# Substitutions in an antibody against VapC

The starting design is an antibody Fv modelled against a largely helical face of the ribonuclease VapC from Pseudomonadota.

Starting design: VH: QVELVQSGAEVKKPGESLKISCKGSGYIFDFYYIGWVRQAPGKGLEWMGIIFPGRGNTRYSPSFQGQVTISADKSISTAYLQWSSLKASDTAMYYCARILLSTRGGIFDYWGQGTLVTVSS VL: DIALTQPASVSGSPGQSITISCTGTSSDFGPGNYVSWYQQHPGKAPKLMIYEYSKRASGVSNRFSGSKSGNTASLTISGLQAEDEADYYCSSSDTSGYYIVFGGGTKLTVL

Target: MPADIAFDSNMVLYLLSTEEAKAETAARLLSQKGVVSVQVLNEVSNVMRRKWQMDWEEIDDFLQALMPVCIIRPLTLSVHRLGLDLARRHHFSIYDAMIVAAAIDSGCRVLYSEDMQHGFTVESLQIINPFHA

Co-folded model of the target and the binder:
């Protein structure tokens, strides 16, 4: 089934944030069945482990709860090739480029991200910051 | 709005069973630990244990291991605290709270209103 | 095993600053073992005030601040107001990180 929306890492991380307004927005958006790439899972796991010092059981608990409510997309070689092309053409970081590439490959029209440029359109994908005033 | 709503006050006799509830709303219940905290009359807060409703796994304080059962039904966003045989010393206020695991030990960011349990002959 | 020790009571006058201590039984709280602080008014549920030693929860006045020195965390309330009269609890984990611990609580009286 084609997915319409995809999520950047900080959308997922805001579920665990004490910033009430952003956490509420993230929860509302994530309640829709959208795309989370394996790159997002890697970045979320890194933050949980390195910055938040969650133990491995706690990280696994969260990721196992997340997977059924999202469409998980692997980073295939074809997605990686698209990601490198996007990084070169649009000056994305490698990690951001992989997230964008996975969203495009999944047929998404929207990628929710706080850190990428709000309103930027790449191919048929629009990057939207849901916290943008 | 994140909200935790607990079941109403209970008056019980020693030896009776009891199951109290904590229903979460305004957030994705499966993603957060729920903790239970006891407060005996005039006393402080005591952590009893936690559950992760997404997987059903629990941790108990050593003081409460084997004394209570913590469970959840994620289909109705509800956690439970249960005694098989109440004692007079179980008289207390019982709070549920949502726990953020962005630090070790967690952060109890939203609390239920409390359930007063009175156990007397 | 960690036990968190708080003074049983503290008092201050309106406008003053007061500090509530929370001392662990180990030489420090250990890596990643942060302290959070909760306010509880009579008959009410606790409310998160401070987390990670010094970060204020959403909506909490900047009169509340937290700090750490060695194995002691401190909650400081400046510009004391009558509404600050409540019980205050610190919380952290044991050295293993597996168990959660609350301090014994401190009753703040505003005179």

Numbering is sequential along each chain. Heavy-chain CDR-H1 covers a hydrophobic patch around target Leu15, Phe62 and Leu66, while CDR-H2 faces acidic target residues from Asp55 to Asp61. CDR-H3 reaches target Leu16, Glu20 and Met54, and the light chain touches target Thr18 and Gln53. All structures and binding changes here are computed predictions, not measurements.

## 1. Heavy-chain N57E

Heavy-chain Asn57 in CDR-H2 hydrogen-bonds to target Glu57 and Asp61. What happens with glutamate in its place?

The design comes out behind the start in the prediction. It has no reliable pose, but an acid beside two target acids probably meets repulsion.

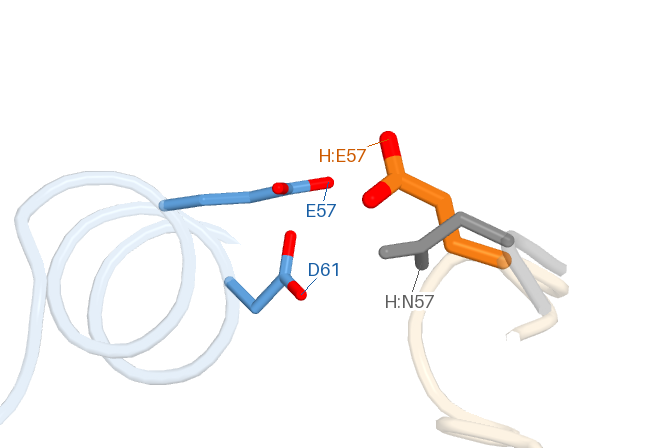
Heavy-chain N57E, with the old side chain gray, the new one orange, and target Glu57 and Asp61 blue. The close-ups each come from a single predicted structure, whose polar contacts are dashed; only those that persist from model to model count as bonds in the text.

## 2. Heavy-chain F52L

Heavy-chain Phe52 in CDR-H2 rests against target Asp61 and Ala65. How does leucine compare?

The substitution is predicted to be damaging. Its contacts are uncertain, though leucine may cover this helix less well than a flat ring.

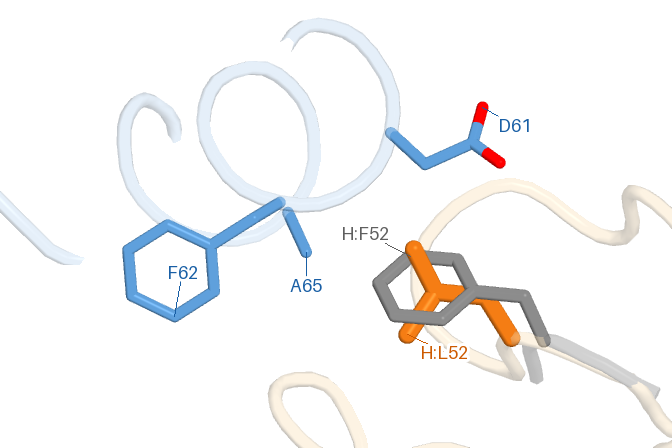
Heavy-chain F52L beside target Asp61, Phe62 and Ala65.

## 3. Heavy-chain R55Y

Heavy-chain Arg55 in CDR-H2 forms salt bridges with target Asp60 and Asp61 and lies against Gln64. What does tyrosine do here?

This design falls behind in the prediction, without a dependable pose. Losing a positive charge opposite the acids is the likely cost.

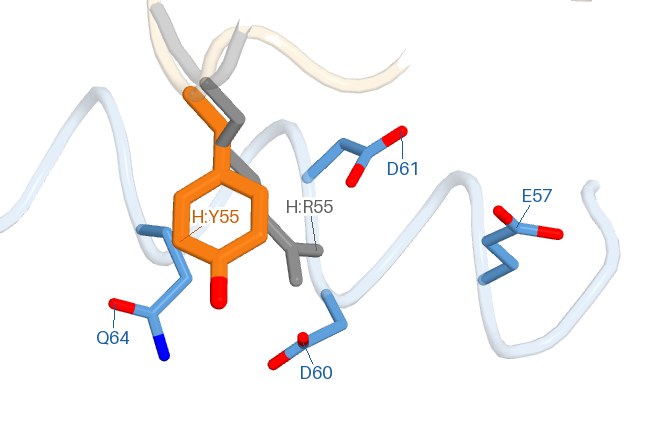
Heavy-chain R55Y near target Asp60, Asp61 and Gln64.

## 4. Heavy-chain Y33N

Heavy-chain Tyr33 in CDR-H1 hydrogen-bonds to target Asp61. How does asparagine, also polar, fare?

It is predicted to be damaging. The placement is unresolved, but asparagine may be too short to reach the same partner.

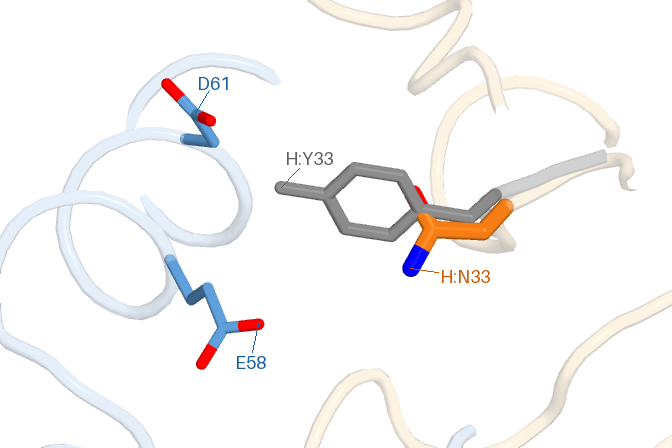
Heavy-chain Y33N with target Glu58 and Asp61.

## 5. Heavy-chain R104Y/Y110E

In CDR-H3, heavy-chain Arg104 grazes target Trp52, while heavy-chain Tyr110 lies against target Glu20 and hydrogen-bonds to it. What follows from tyrosine and glutamate, respectively?

The pair comes out behind in the prediction and yields no trustworthy pose. Glutamate could repel target Glu20, but neither substitution is tested alone.

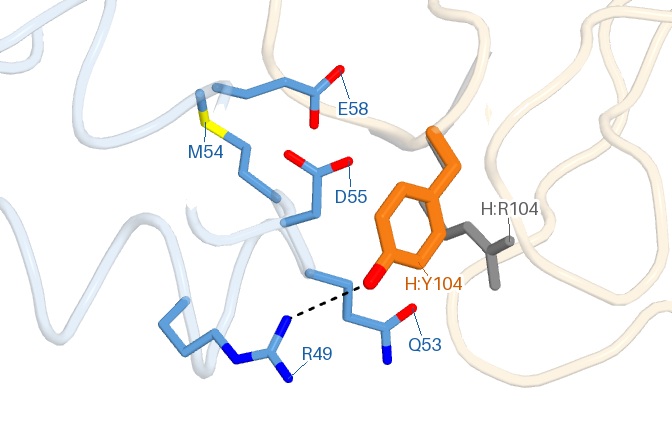
Heavy-chain R104Y near target Gln53, Met54 and Asp55.

## 6. Heavy-chain F52E/light-chain P31E

Heavy-chain Phe52 contacts target Asp61 and Ala65, and light-chain Pro31 in CDR-L1 brushes target Gln53. What if both become glutamate?

The combination is predicted to be damaging, so the start remains the best design so far. The geometry is uncertain and the effects inseparable, though extra negative charge plausibly suits this acidic surface poorly.

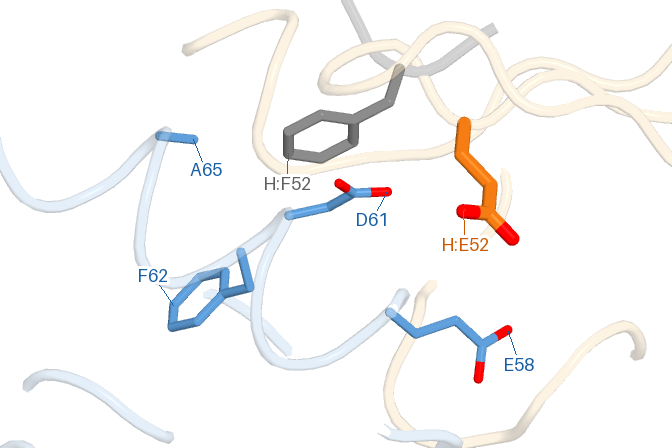
Heavy-chain F52E beside target Glu58, Asp61 and Ala65.

## 7. Heavy-chain F31L

Heavy-chain Phe31 in CDR-H1 sits among target Leu15, Phe62, Ala65, Leu66 and Val69. What is the effect of leucine?

The design comes out far ahead in the prediction, and F31L is carried forward. Leucine keeps target Phe62, Ala65 and Leu66, while heavy-chain Ile28 picks up target Val69. The smaller side chain may let the loop settle more comfortably, despite touching less itself.

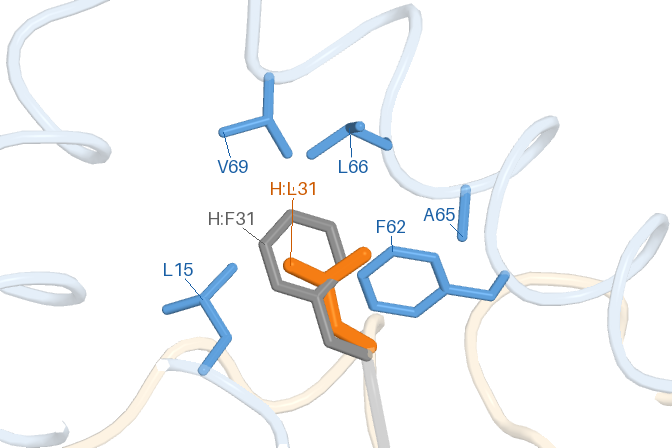
Heavy-chain F31L among target Leu15, Phe62, Ala65, Leu66 and Val69.

## 8. Heavy-chain Y32F

Heavy-chain Tyr32 in CDR-H1 lies against target Leu15 and Leu16 and hydrogen-bonds to the Leu15 backbone. What happens without its hydroxyl?

The substitution is predicted to be tolerated, about level with the best design so far, and is not kept. Phenylalanine retains both leucine contacts, suggesting that the ring matters more than the hydrogen bond.

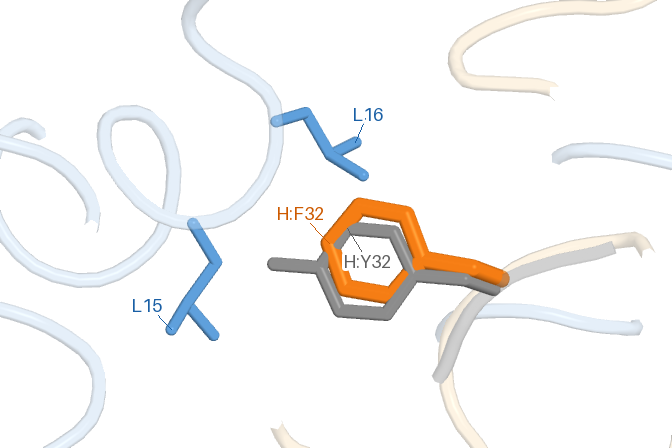
Heavy-chain Y32F with target Leu15 and Leu16.

## 9. Heavy-chain F52T

Heavy-chain Phe52 still rests on target Asp61 and Ala65. How does threonine fare there?

It is predicted to be severely damaging, and no reliable pose emerges. Together with the leucine result, this suggests that the position needs a broad aromatic surface.

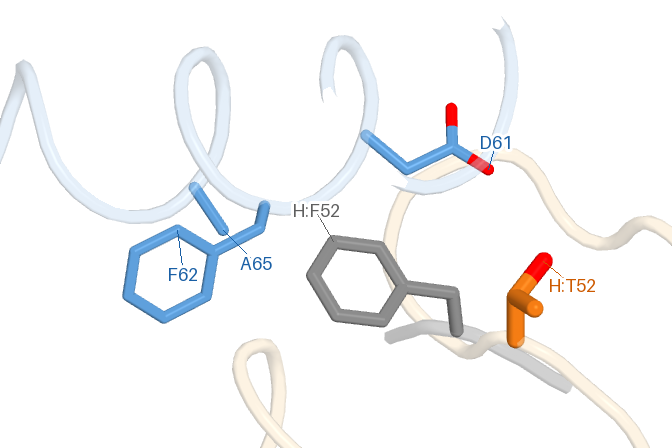
Heavy-chain F52T near target Asp61, Phe62 and Ala65.

## 10. Heavy-chain R104F

In the best design so far, heavy-chain Arg104 contacts target Trp52 and Gln53 and hydrogen-bonds to the Trp52 backbone. What does phenylalanine change?

The design comes out behind in the prediction. The ring meets target Gln53 and Asp55, and may offer too little beside these polar residues to repay the lost hydrogen bond.

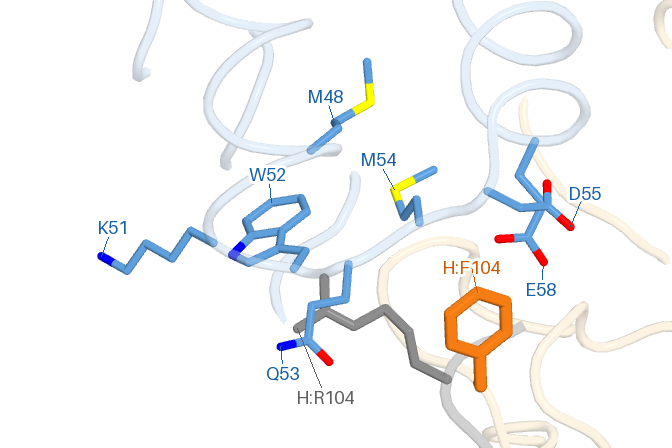
Heavy-chain R104F beside target Trp52, Gln53 and Asp55.

## 11. Heavy-chain L100I

Heavy-chain Leu100 in CDR-H3 touches target Leu16. How does its isomer compare?

Isoleucine is predicted to be damaging. It still touches target Leu16, so the contacts do not explain the difference.

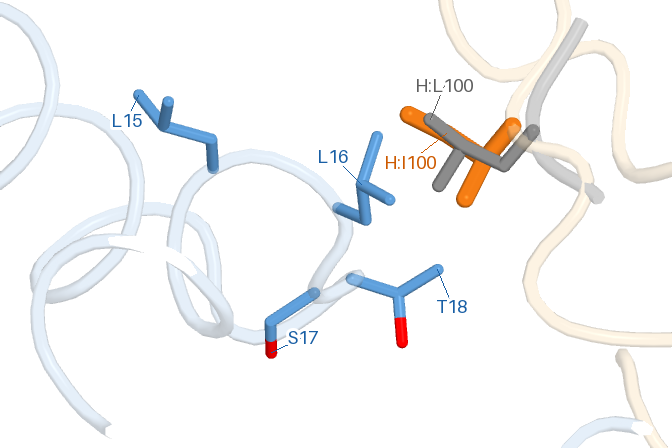
Heavy-chain L100I with target Leu15, Leu16, Ser17 and Thr18.

## 12. Heavy-chain R59W

Heavy-chain Arg59 in CDR-H2 forms a salt bridge with target Glu58. What happens with tryptophan?

This design lands far behind in the prediction. Tryptophan only skims target Glu57 and Asp61. Heavy-chain Ile28 gains target Leu15, but heavy-chain Leu101 loses target Met54. The missing charge and added bulk probably unsettle the fit.

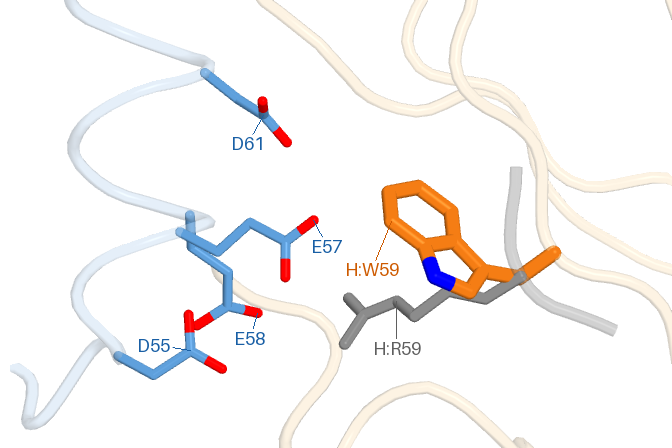
Heavy-chain R59W near target Asp55, Glu57, Glu58 and Asp61.

## 13. Light-chain Y98K

Light-chain Tyr98 in CDR-L3 makes glancing contact with target Glu57. What does lysine do here?

It is predicted to be advantageous and joins the best design so far. Lysine forms salt bridges with target Asp55 and Glu57, and the backbone of heavy-chain Ser102 gains a hydrogen bond to target Glu58. Complementary charge is the likely reason.

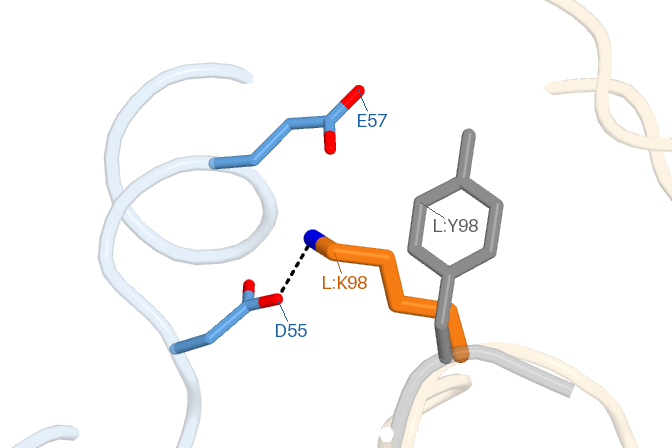
Light-chain Y98K beside target Asp55 and Glu57.

## 14. Heavy-chain S102I/R104L

In CDR-H3, heavy-chain Ser102 hydrogen-bonds to target Glu58 through both backbone and side chain, while heavy-chain Arg104 now brushes target Gln53. How do isoleucine and leucine fare, respectively?

The pair comes out ahead in the prediction, and both are kept. Isoleucine retains the backbone bond and lies against target Glu58, while leucine rests on target Gln53. Heavy-chain Thr103 gains a hydrogen bond to the target Asp55 backbone but loses its packing against target Glu58, and light-chain Lys98 loses its salt bridges. A better-seated loop may outweigh these losses, though neither substitution can take individual credit.

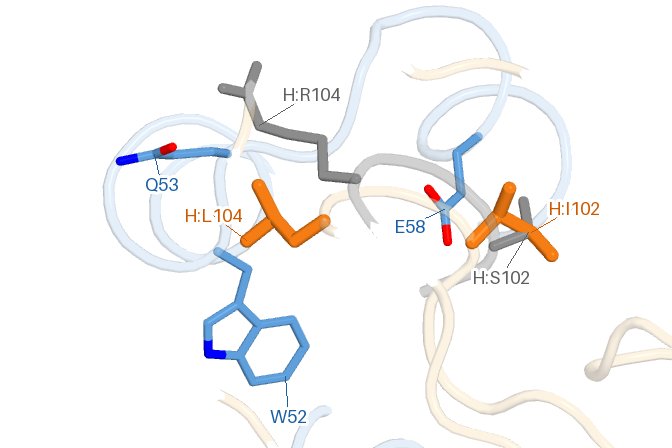
Heavy-chain S102I/R104L with target Trp52, Gln53 and Glu58.

## 15. Heavy-chain I28L/L100W

Heavy-chain Ile28 in CDR-H1 touches target Val69, and heavy-chain Leu100 touches target Leu16 and Thr18. What follows from leucine and tryptophan, respectively?

The combination is predicted to be strongly damaging. The new leucine shifts to target Leu15 and Ala27, while tryptophan meets target Leu16 and Ser17. The large ring may displace the loops, but either substitution could be responsible.

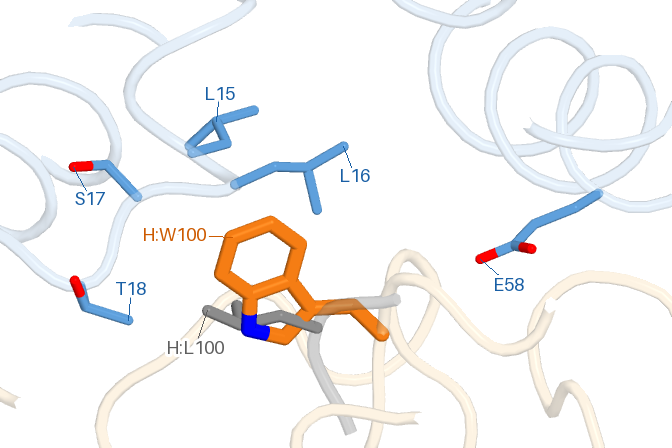
Heavy-chain L100W near target Leu16, Ser17 and Thr18.

## 16. Heavy-chain Y33F

Heavy-chain Tyr33 now lies against target Glu58 and Asp61 and hydrogen-bonds to Asp61. What happens without this hydroxyl?

The design comes out far behind in the prediction. Phenylalanine keeps only target Glu58, and heavy-chain Arg55 loses a hydrogen bond to target Gln64. Given the asparagine result, the position appears to need both tyrosine's reach and its hydroxyl.

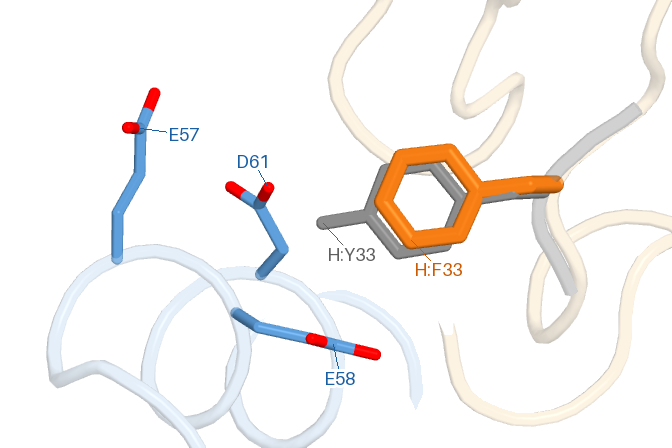
Heavy-chain Y33F beside target Glu57, Glu58 and Asp61.

## What the predictions favor

The best design overall carries heavy-chain F31L/S102I/R104L and light-chain Y98K. It comes out far ahead of the start in the prediction, with a confidently modelled interface.

Final design: VH: QVELVQSGAEVKKPGESLKISCKGSGYIFDLYYIGWVRQAPGKGLEWMGIIFPGRGNTRYSPSFQGQVTISADKSISTAYLQWSSLKASDTAMYYCARILLITLGGIFDYWGQGTLVTVSS VL: DIALTQPASVSGSPGQSITISCTGTSSDFGPGNYVSWYQQHPGKAPKLMIYEYSKRASGVSNRFSGSKSGNTASLTISGLQAEDEADYYCSSSDTSGKYIVFGGGTKLTVL

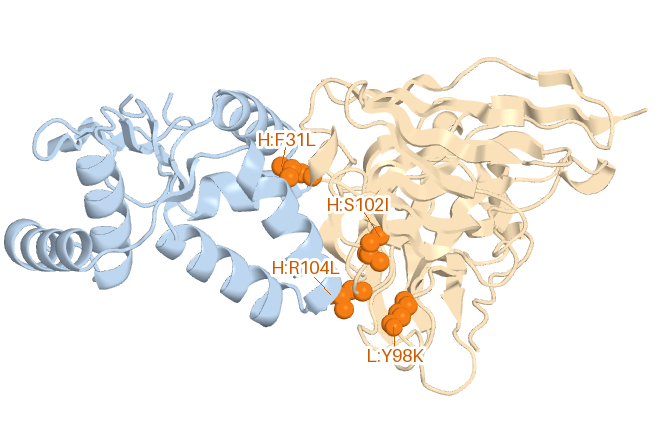
The final complex, with the target pale blue, the binder pale orange, and side chains that differ from the start as orange spheres.

On the target's hydrophobic patch, the predictions favor fit over bulk: leucine at heavy-chain 31 against target Phe62, Ala65 and Leu66, and leucine at heavy-chain 100 against target Leu16. Either tyrosine or phenylalanine serves at heavy-chain 32.

Around target Asp61 and its acidic neighbors, they favor heavy-chain Tyr33 and Asn57 as hydrogen-bond donors, the ring of heavy-chain Phe52, and positive charge at heavy-chain 55 and 59 and light-chain 98, although the lysine's salt bridges do not persist. Heavy-chain Ile102 and Leu104 are favored as an aliphatic pair beside target Glu58 and Gln53.

The predictions argue against adding acids opposite the acidic stretch, replacing the CDR-H2 arginines with aromatics, shrinking heavy-chain Phe52, or removing the hydroxyl of heavy-chain Tyr33.